# Side-chain changes in a minibinder for DNA-binding protein HU

The target is DNA-binding protein HU: MNKQELIAQVATAAGLGKNEASRAVEAVFETISGCLKKGDEVRLVGFGTFAVSKRKASTGRNPRTGEPMTIKASSQPKFKAGKVLKDSLN

The starting binder is: ESEVEKKFAAAMAAFTKKMTEDIKEIKKSGSKDDKEKLRKLRTENSEAAGKAFRKIAKEAGSPEAERLAIVFTIIFILMFAIIASSN

The two are predicted to dock like this:
């Protein structure tokens, strides 16, 4: 399924004109992306939660040698599926 | 966790369960035209779910509920795509 197919399905299923459906679809993805850029979560009831996992730079130990080492800061997008979605895949 | 959100969540769960069962039945048959059957199923299930979401919004009578109905419709269609591709 591509973006044009999604927009057409939304228009039919939601009772919207094609332009309204296109704006709604784009706004959803833009809102999710914008929230994640700010480090905010997006909770979608019945589906799941989009979030960012952040790790601060820190000093740890090499478990094999015991020597100090630097752990780099990182930001990773993550998704935690809700119960409905998880149940539907099993 | 408003009453409106609970109604949307309940409808989402019910239509997702039906959709999942229907997808499994199509894939169980092993037909070469599974893609066409899945497209028809997507349309039928999305229209039924969208109607249910719009009904909830109409009963709530708020612009926010109307926007939620659109959001839930979009999410439902995405859910179909995920479930159809995972089987």
């Amino acid at each position: 399924m591509n973006k044009q197919e999604l927009i057409a399905q939304v228009a039919t299923a939601a009772g919207l004109g094609k332009n309204e459906a296109s704006r709604a679809v784009e706004a959803v993805f833009e809102t999710i992306s914008g929230c994640l850029k700010k480090g905010d979560e997006v909770r979608l009831v019945g589906f799941g939660t989009f979030a960012v996992s952040k790790r601060k730079a820190s000093t740890g130990r090499n478990p094999r040698t015991g020597e100090p080492m630097t752990i780099k800061a990182s930001s990773q997008p993550k998704f935690k599926a809700g119960k409905v979605l998880k149940d539907s895949l099993n | 966790e408003s009453e409106v959100e609970k109604k949307f969540a309940a409808a989402m769960a019910a239509f997702t369960k039906k959709m999942t069962e229907d997808i499994k039945e199509i894939k169980k048959s092993g037909s070469k035209d599974d893609k066409e059957k899945l497209r028809k199923l997507r349309t039928e299930n999305s229209e039924a779910a969208g109607k249910a979401f719009r009904k909830i919004a109409k009963e709530a009578g708020s612009p926010e509920a109307e926007r939620l109905a659109i959001v839930f419709t979009i999410i439902f269609i995405l859910m179909f795509a995920i479930i159809a591709s995972s089987n």

Nothing here has been measured; every structure and outcome is a prediction.

## Trial 1: M12L + E47I

Binder M12, on helix 1, rests on target G46, and binder E47, on helix 2, lies against target T12. What happens if they become leucine and isoleucine?

Predicted affinity is higher, so this becomes the parent sequence, the one on which further changes are made. Both new residues keep the old partners, while binder S46, L78 and M79 gain contacts and F72 and I75 lose some. Isoleucine may suit the methyl group of target T12 better than a charged glutamate does, though either change could be responsible.

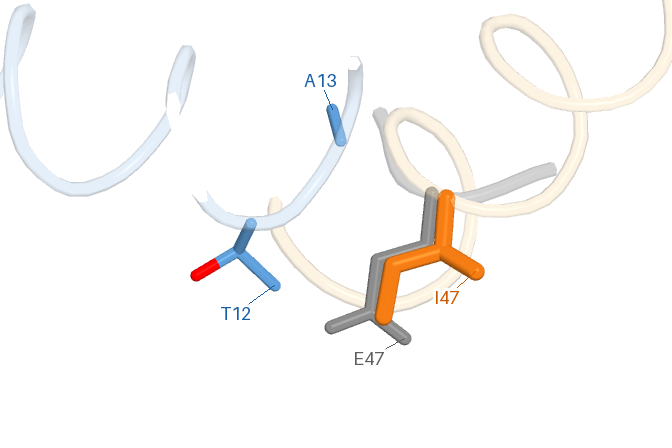
E47I beside target T12 and A13, with the old side chain gray, the new one orange and target residues blue. Only one of the repeated predictions is pictured each time, with dashes for its possible hydrogen bonds; the discussion ignores those that don't recur across predictions.

## Trial 2: I47F + R54Y

Binder I47 touches target T12, while binder R54 hydrogen-bonds to the target backbone at A13 and A14. How do two aromatic rings fare here?

By the model, this variant is far less likely to bind, and the parent sequence stays. No reliable binding arrangement emerges, so lost hydrogen bonds and added bulk are only possible explanations.

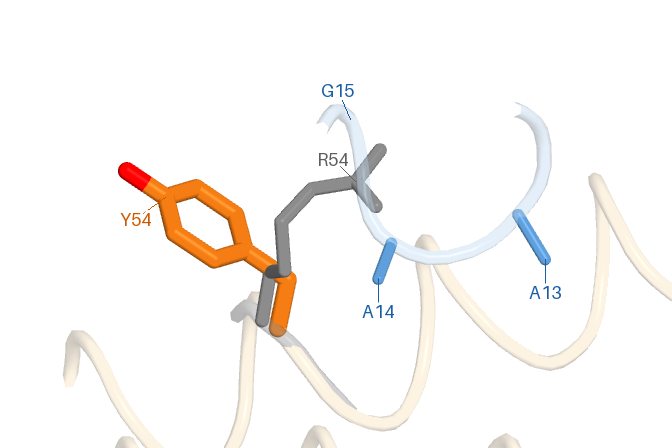
R54Y near target A13, A14 and G15.

## Trial 3: S46M + G50L + I77L

In the binder, S46 meets target Q9, G50 grazes target A13, and I77, on helix 3, nestles among target M1, L6, Q9 and V10. What do a methionine and two leucines do?

Predicted affinity is much lower, and all three are dropped. The model cannot place the binder with confidence. Larger residues at 46 and 50 may crowd the target's helix, or leucine may have an unsuitable shape at 77.

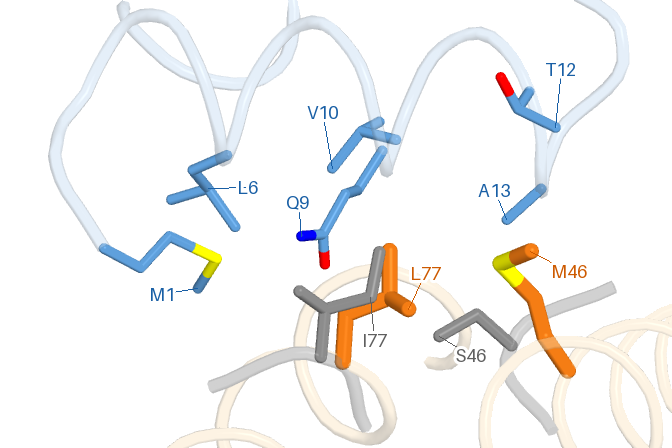
I77L and S46M with target M1, L6, Q9, V10, T12 and A13.

## Trial 4: R42P

Binder R42 lies along target M1 and Q9 and hydrogen-bonds to the latter. What follows from putting proline there?

The design is less likely to bind, by the model, so arginine stays. P42 only brushes target Q9, and binder S46 loses its contact with that residue. Proline lacks arginine's reach and hydrogen-bond donors, and probably strains helix 2 as well.

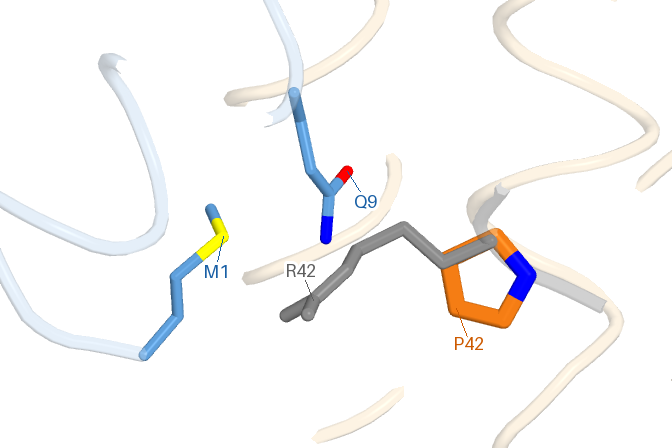
R42P next to target M1 and Q9.

## Trial 5: R54I + I70L

Suppose binder R54, bonded to the target backbone at A13 and A14, becomes isoleucine, and binder I70, resting on target L16, becomes leucine. Which way does the prediction move?

It moves to far lower affinity, and neither change is kept. There is no trustworthy complex to inspect. As in trial 2, losing arginine's hydrogen bonds is a plausible cause, but a second change again clouds the answer.

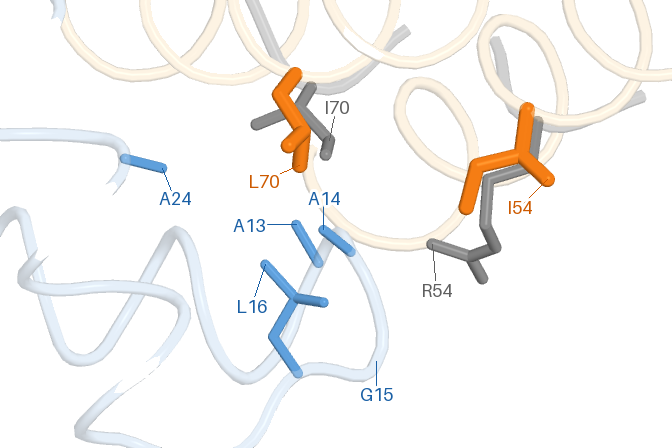
R54I and I70L with target A13, A14, G15, L16 and A24.

## Trial 6: L12F + I74M

Binder L12 covers target G46, and binder I74 sits against target V10, A24 and V25. What comes of side chains that reach farther?

Predicted affinity is lower, leaving the parent sequence in place. F12 adds target V84, and M74 trades target A24 for L6, V28 and F29. Elsewhere, the losses include binder R42's hydrogen bond to target Q9, so the extra reach may come at the cost of shifting the binder.

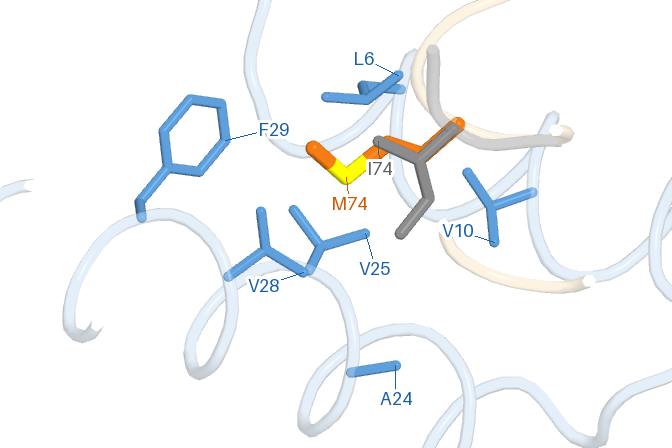
I74M among target L6, V10, A24, V25, V28 and F29.

## Trial 7: I75L

Binder I75 touches target F47. Does it matter if the same atoms are rearranged into leucine?

It does: predicted affinity is much higher, and this is the new parent sequence. L75 reaches target L44 as well as F47. Binder L78 gains target F29, and binder A13 gains target V84 as binder M79 loses it. Leucine branches farther from the backbone and favors helices, which may help helix 3 settle onto this nonpolar surface.

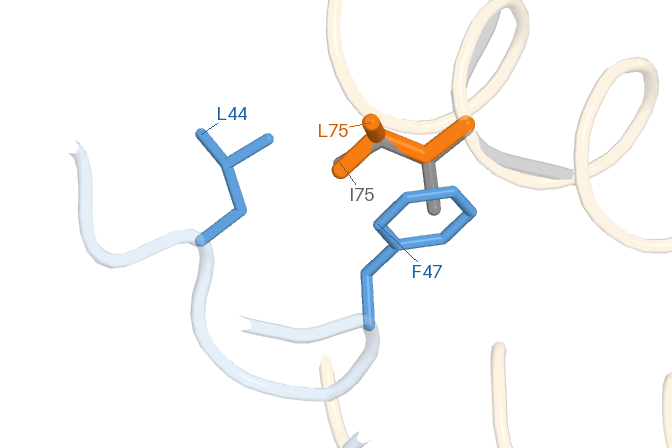
I75L beside target L44 and F47.

## Trial 8: E1V + L78F

Binder E1 skims target V45, while binder L78 fits against target L6, F29 and F47. How do valine and phenylalanine compare?

The model finds binding far less likely, and the pair is discarded. V1 now rests on target V45 and F78 keeps leucine's partners, so the contacts do not explain the drop. The rigid ring may be too large for the space.

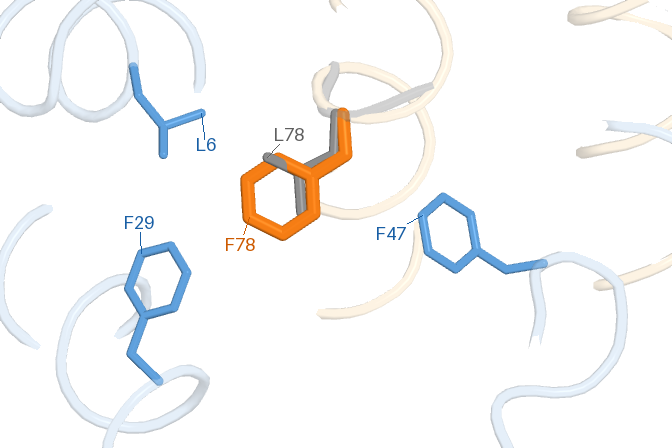
L78F with target L6, F29 and F47.

## Trial 9: E1L + T16D + I77Y

In the binder, E1 lightly touches target V45, T16 leans on target V84, and I77 contacts target M1, L6, Q9 and V10. What if they become leucine, aspartate and tyrosine?

Predicted affinity is far lower, and the parent sequence stands. No dependable complex is found. Tyrosine could overfill the site at 77, and aspartate could be costly beside a nonpolar valine.

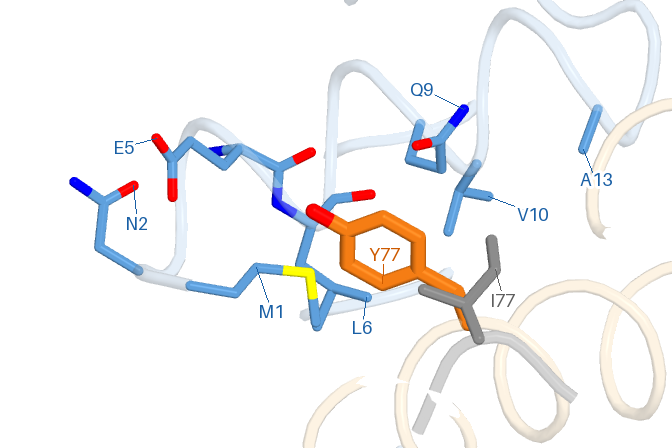
I77Y, overlaid on the earlier design's pose, near target M1, L6, Q9 and V10.

## Trial 10: K24N

Binder K24 only just reaches target N90. What does a shorter, neutral asparagine do?

Predicted affinity is about the same, and lysine is retained. N24 makes no lasting contact with the target, suggesting that this edge contributes little.

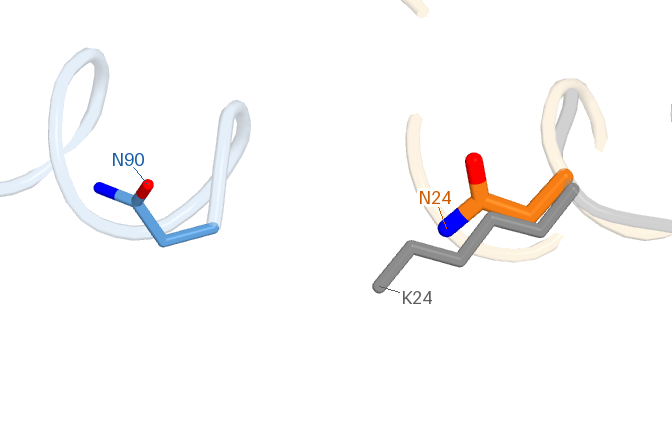
K24N near target N90.

## Trial 11: A13Y

Binder A13 sets its methyl group against target V84. How does tyrosine do in its place?

Binding is less likely, by the model, so alanine remains. Y13 touches the same valine and gains no other partner. The contacts give no clear reason, though the gap may suit a small residue.

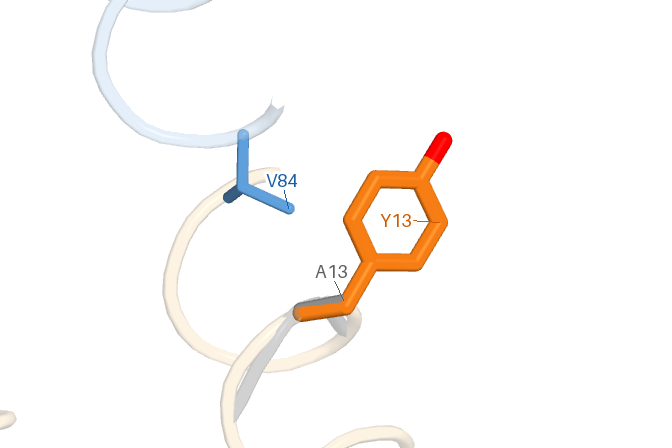
A13Y beside target V84.

## Trial 12: T16A + I83V + S86N

In the binder, T16 meets target V84, I83 lies on target L85 and S88, and S86 grazes target L89. What is the effect of trimming the first two and lengthening the third?

Predicted affinity is higher, and all three enter the parent sequence. A16 only brushes target V84 and S88, V83 keeps target S88, and binder M79 regains target V84. N86 rests on target L89 and hydrogen-bonds to its backbone. That bond may help, as may the room freed by smaller neighbors, but their shares cannot be separated.

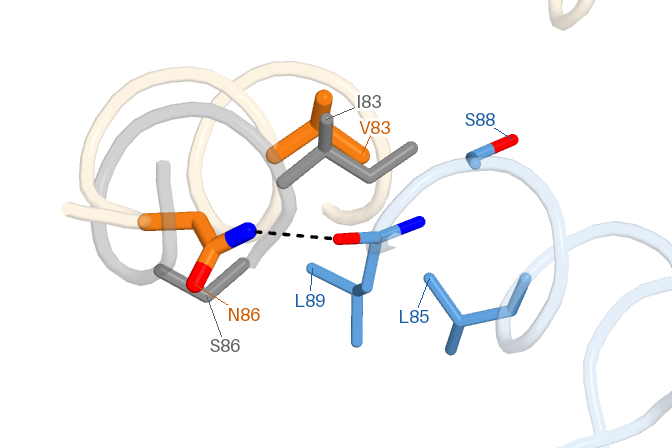
I83V and S86N with target L85, S88 and L89.

## Trial 13: K24R + E44K + I77V

Binder K24 and E44 have no steady partner on the target, whereas I77 contacts target M1, L6, Q9 and V10. Where do arginine, lysine and valine leave the design?

It is about as likely to bind, by the model, and the parent sequence is unchanged. R24 hydrogen-bonds to the backbone of target N90, K44 stays free of the target, and V77 keeps isoleucine's partners. Valine probably serves because it too is nonpolar and branches next to the backbone.

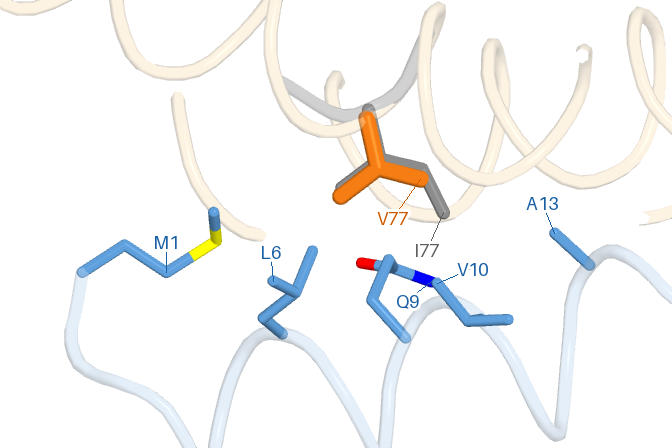
I77V among target M1, L6, Q9, V10 and A13.

## Trial 14: I74T + L78Y + I82L

Along binder helix 3, I74 meets target V10, A24 and V25, L78 meets target L6, F29 and F47, and I82 meets target L85 and L89. How do threonine, tyrosine and leucine perform?

Predicted affinity is much lower, and none is carried forward. The binder's placement becomes uncertain. Burying hydroxyl groups in a nonpolar site is probably costly, and a ring at 78 is again suspect.

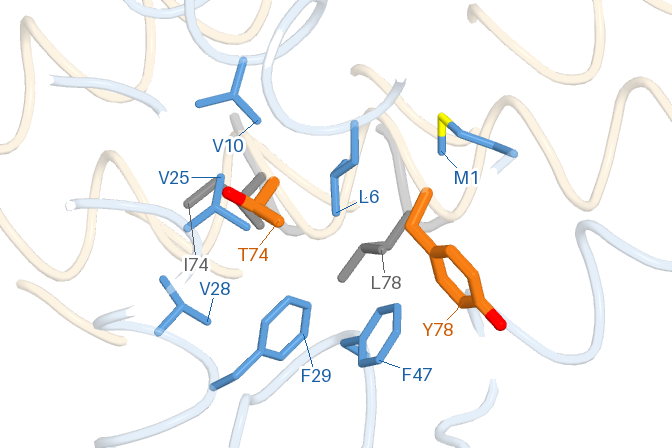
I74T and L78Y with target L6, V10, V25, F29 and F47.

## Trial 15: T43N + I47F + K51R

On binder helix 2, T43 hydrogen-bonds to target Q9, I47 rests on target T12, and K51 skims target A13. What about asparagine, phenylalanine and arginine?

The model makes this design less likely to bind, so it is set aside. Each new residue keeps the old contact, leaving the decline unexplained. Both trials containing I47F lose ground, but neither tests it alone.

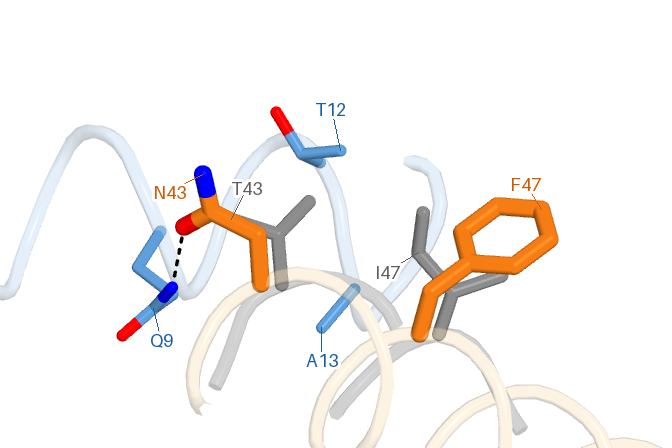
I47F and T43N beside target Q9, T12 and A13.

## Trial 16: I77S

What if binder I77, surrounded by target M1, L6, Q9 and V10, becomes a small, polar serine?

Predicted affinity is far lower, and isoleucine stays. S77 makes only faint contact with those residues, and binder T43 loses its hydrogen bond to target Q9. This lone change suggests that the site needs filling with nonpolar atoms, as isoleucine and valine both do.

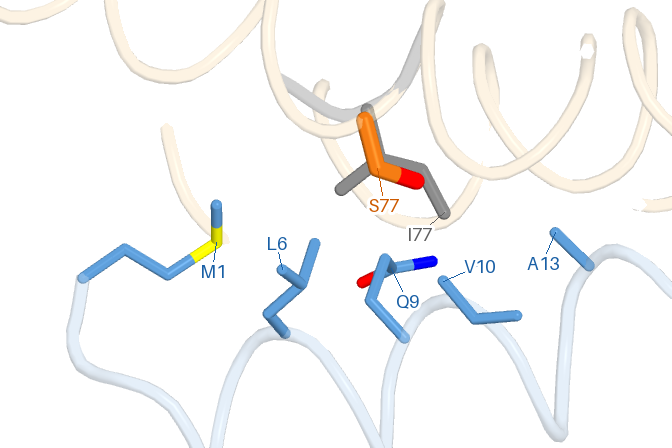
I77S among target M1, L6, Q9, V10 and A13.

## Trial 17: L12M + E25K + I26V

Binder L12 lies on target G46, while binder E25 and I26 make no consistent target contact. What results from restoring methionine and adding lysine and valine?

Predicted affinity hardly moves, and the parent sequence is kept. M12 still covers target G46, and the other two remain unengaged. Position 12 seems to accept either leucine or methionine.

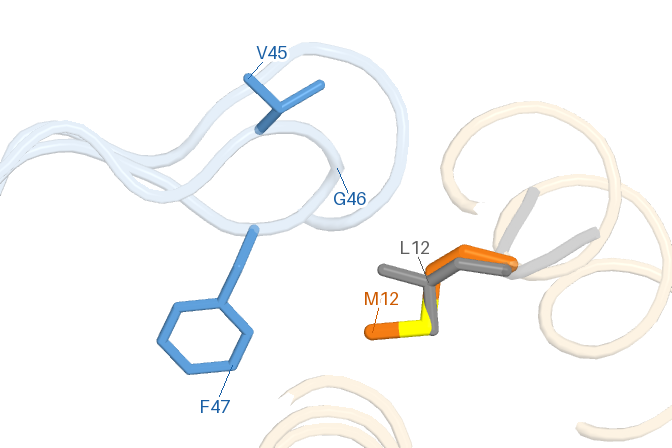
L12M near target V45, G46 and F47.

## What the predictions favor

The best design comes from trial 12 and carries M12L + T16A + E47I + I75L + I83V + S86N. Its modelled interface is confident, and its predicted affinity is far higher than that of the starting binder.

Its sequence is: ESEVEKKFAAALAAFAKKMTEDIKEIKKSGSKDDKEKLRKLRTENSIAAGKAFRKIAKEAGSPEAERLAIVFTILFILMFAIVASNN

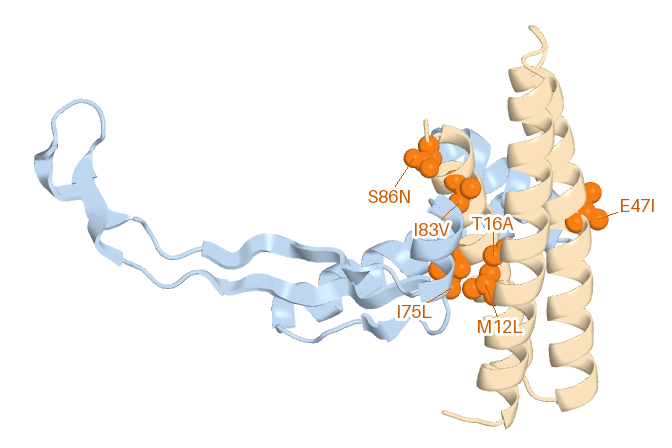
The final complex, with the target pale blue, the binder pale orange and side chains that differ from the start as orange spheres.

The predictions favor a nonpolar face on binder helix 3, built from I70, I74, L75, I77, L78, M79 and I82. Shape matters within it: leucine at 75, against target L44 and F47, gives the clearest single gain, while position 77 suits isoleucine or valine.

Around that core, the favored design hydrogen-bonds through binder R42 and T43 to target Q9, T20 to target S88, and R54 and N86 to the target backbone. It also has leucine at binder position 12, where methionine seems acceptable, alanine at 13 and isoleucine at 47.

The model disfavors proline at binder position 42, tyrosine at 13 and serine at 77. Less certainly, because they appear only alongside other changes, it also argues against replacing R54 or I74, enlarging S46 and G50, and placing aromatic rings at 12, 47, 77 or 78.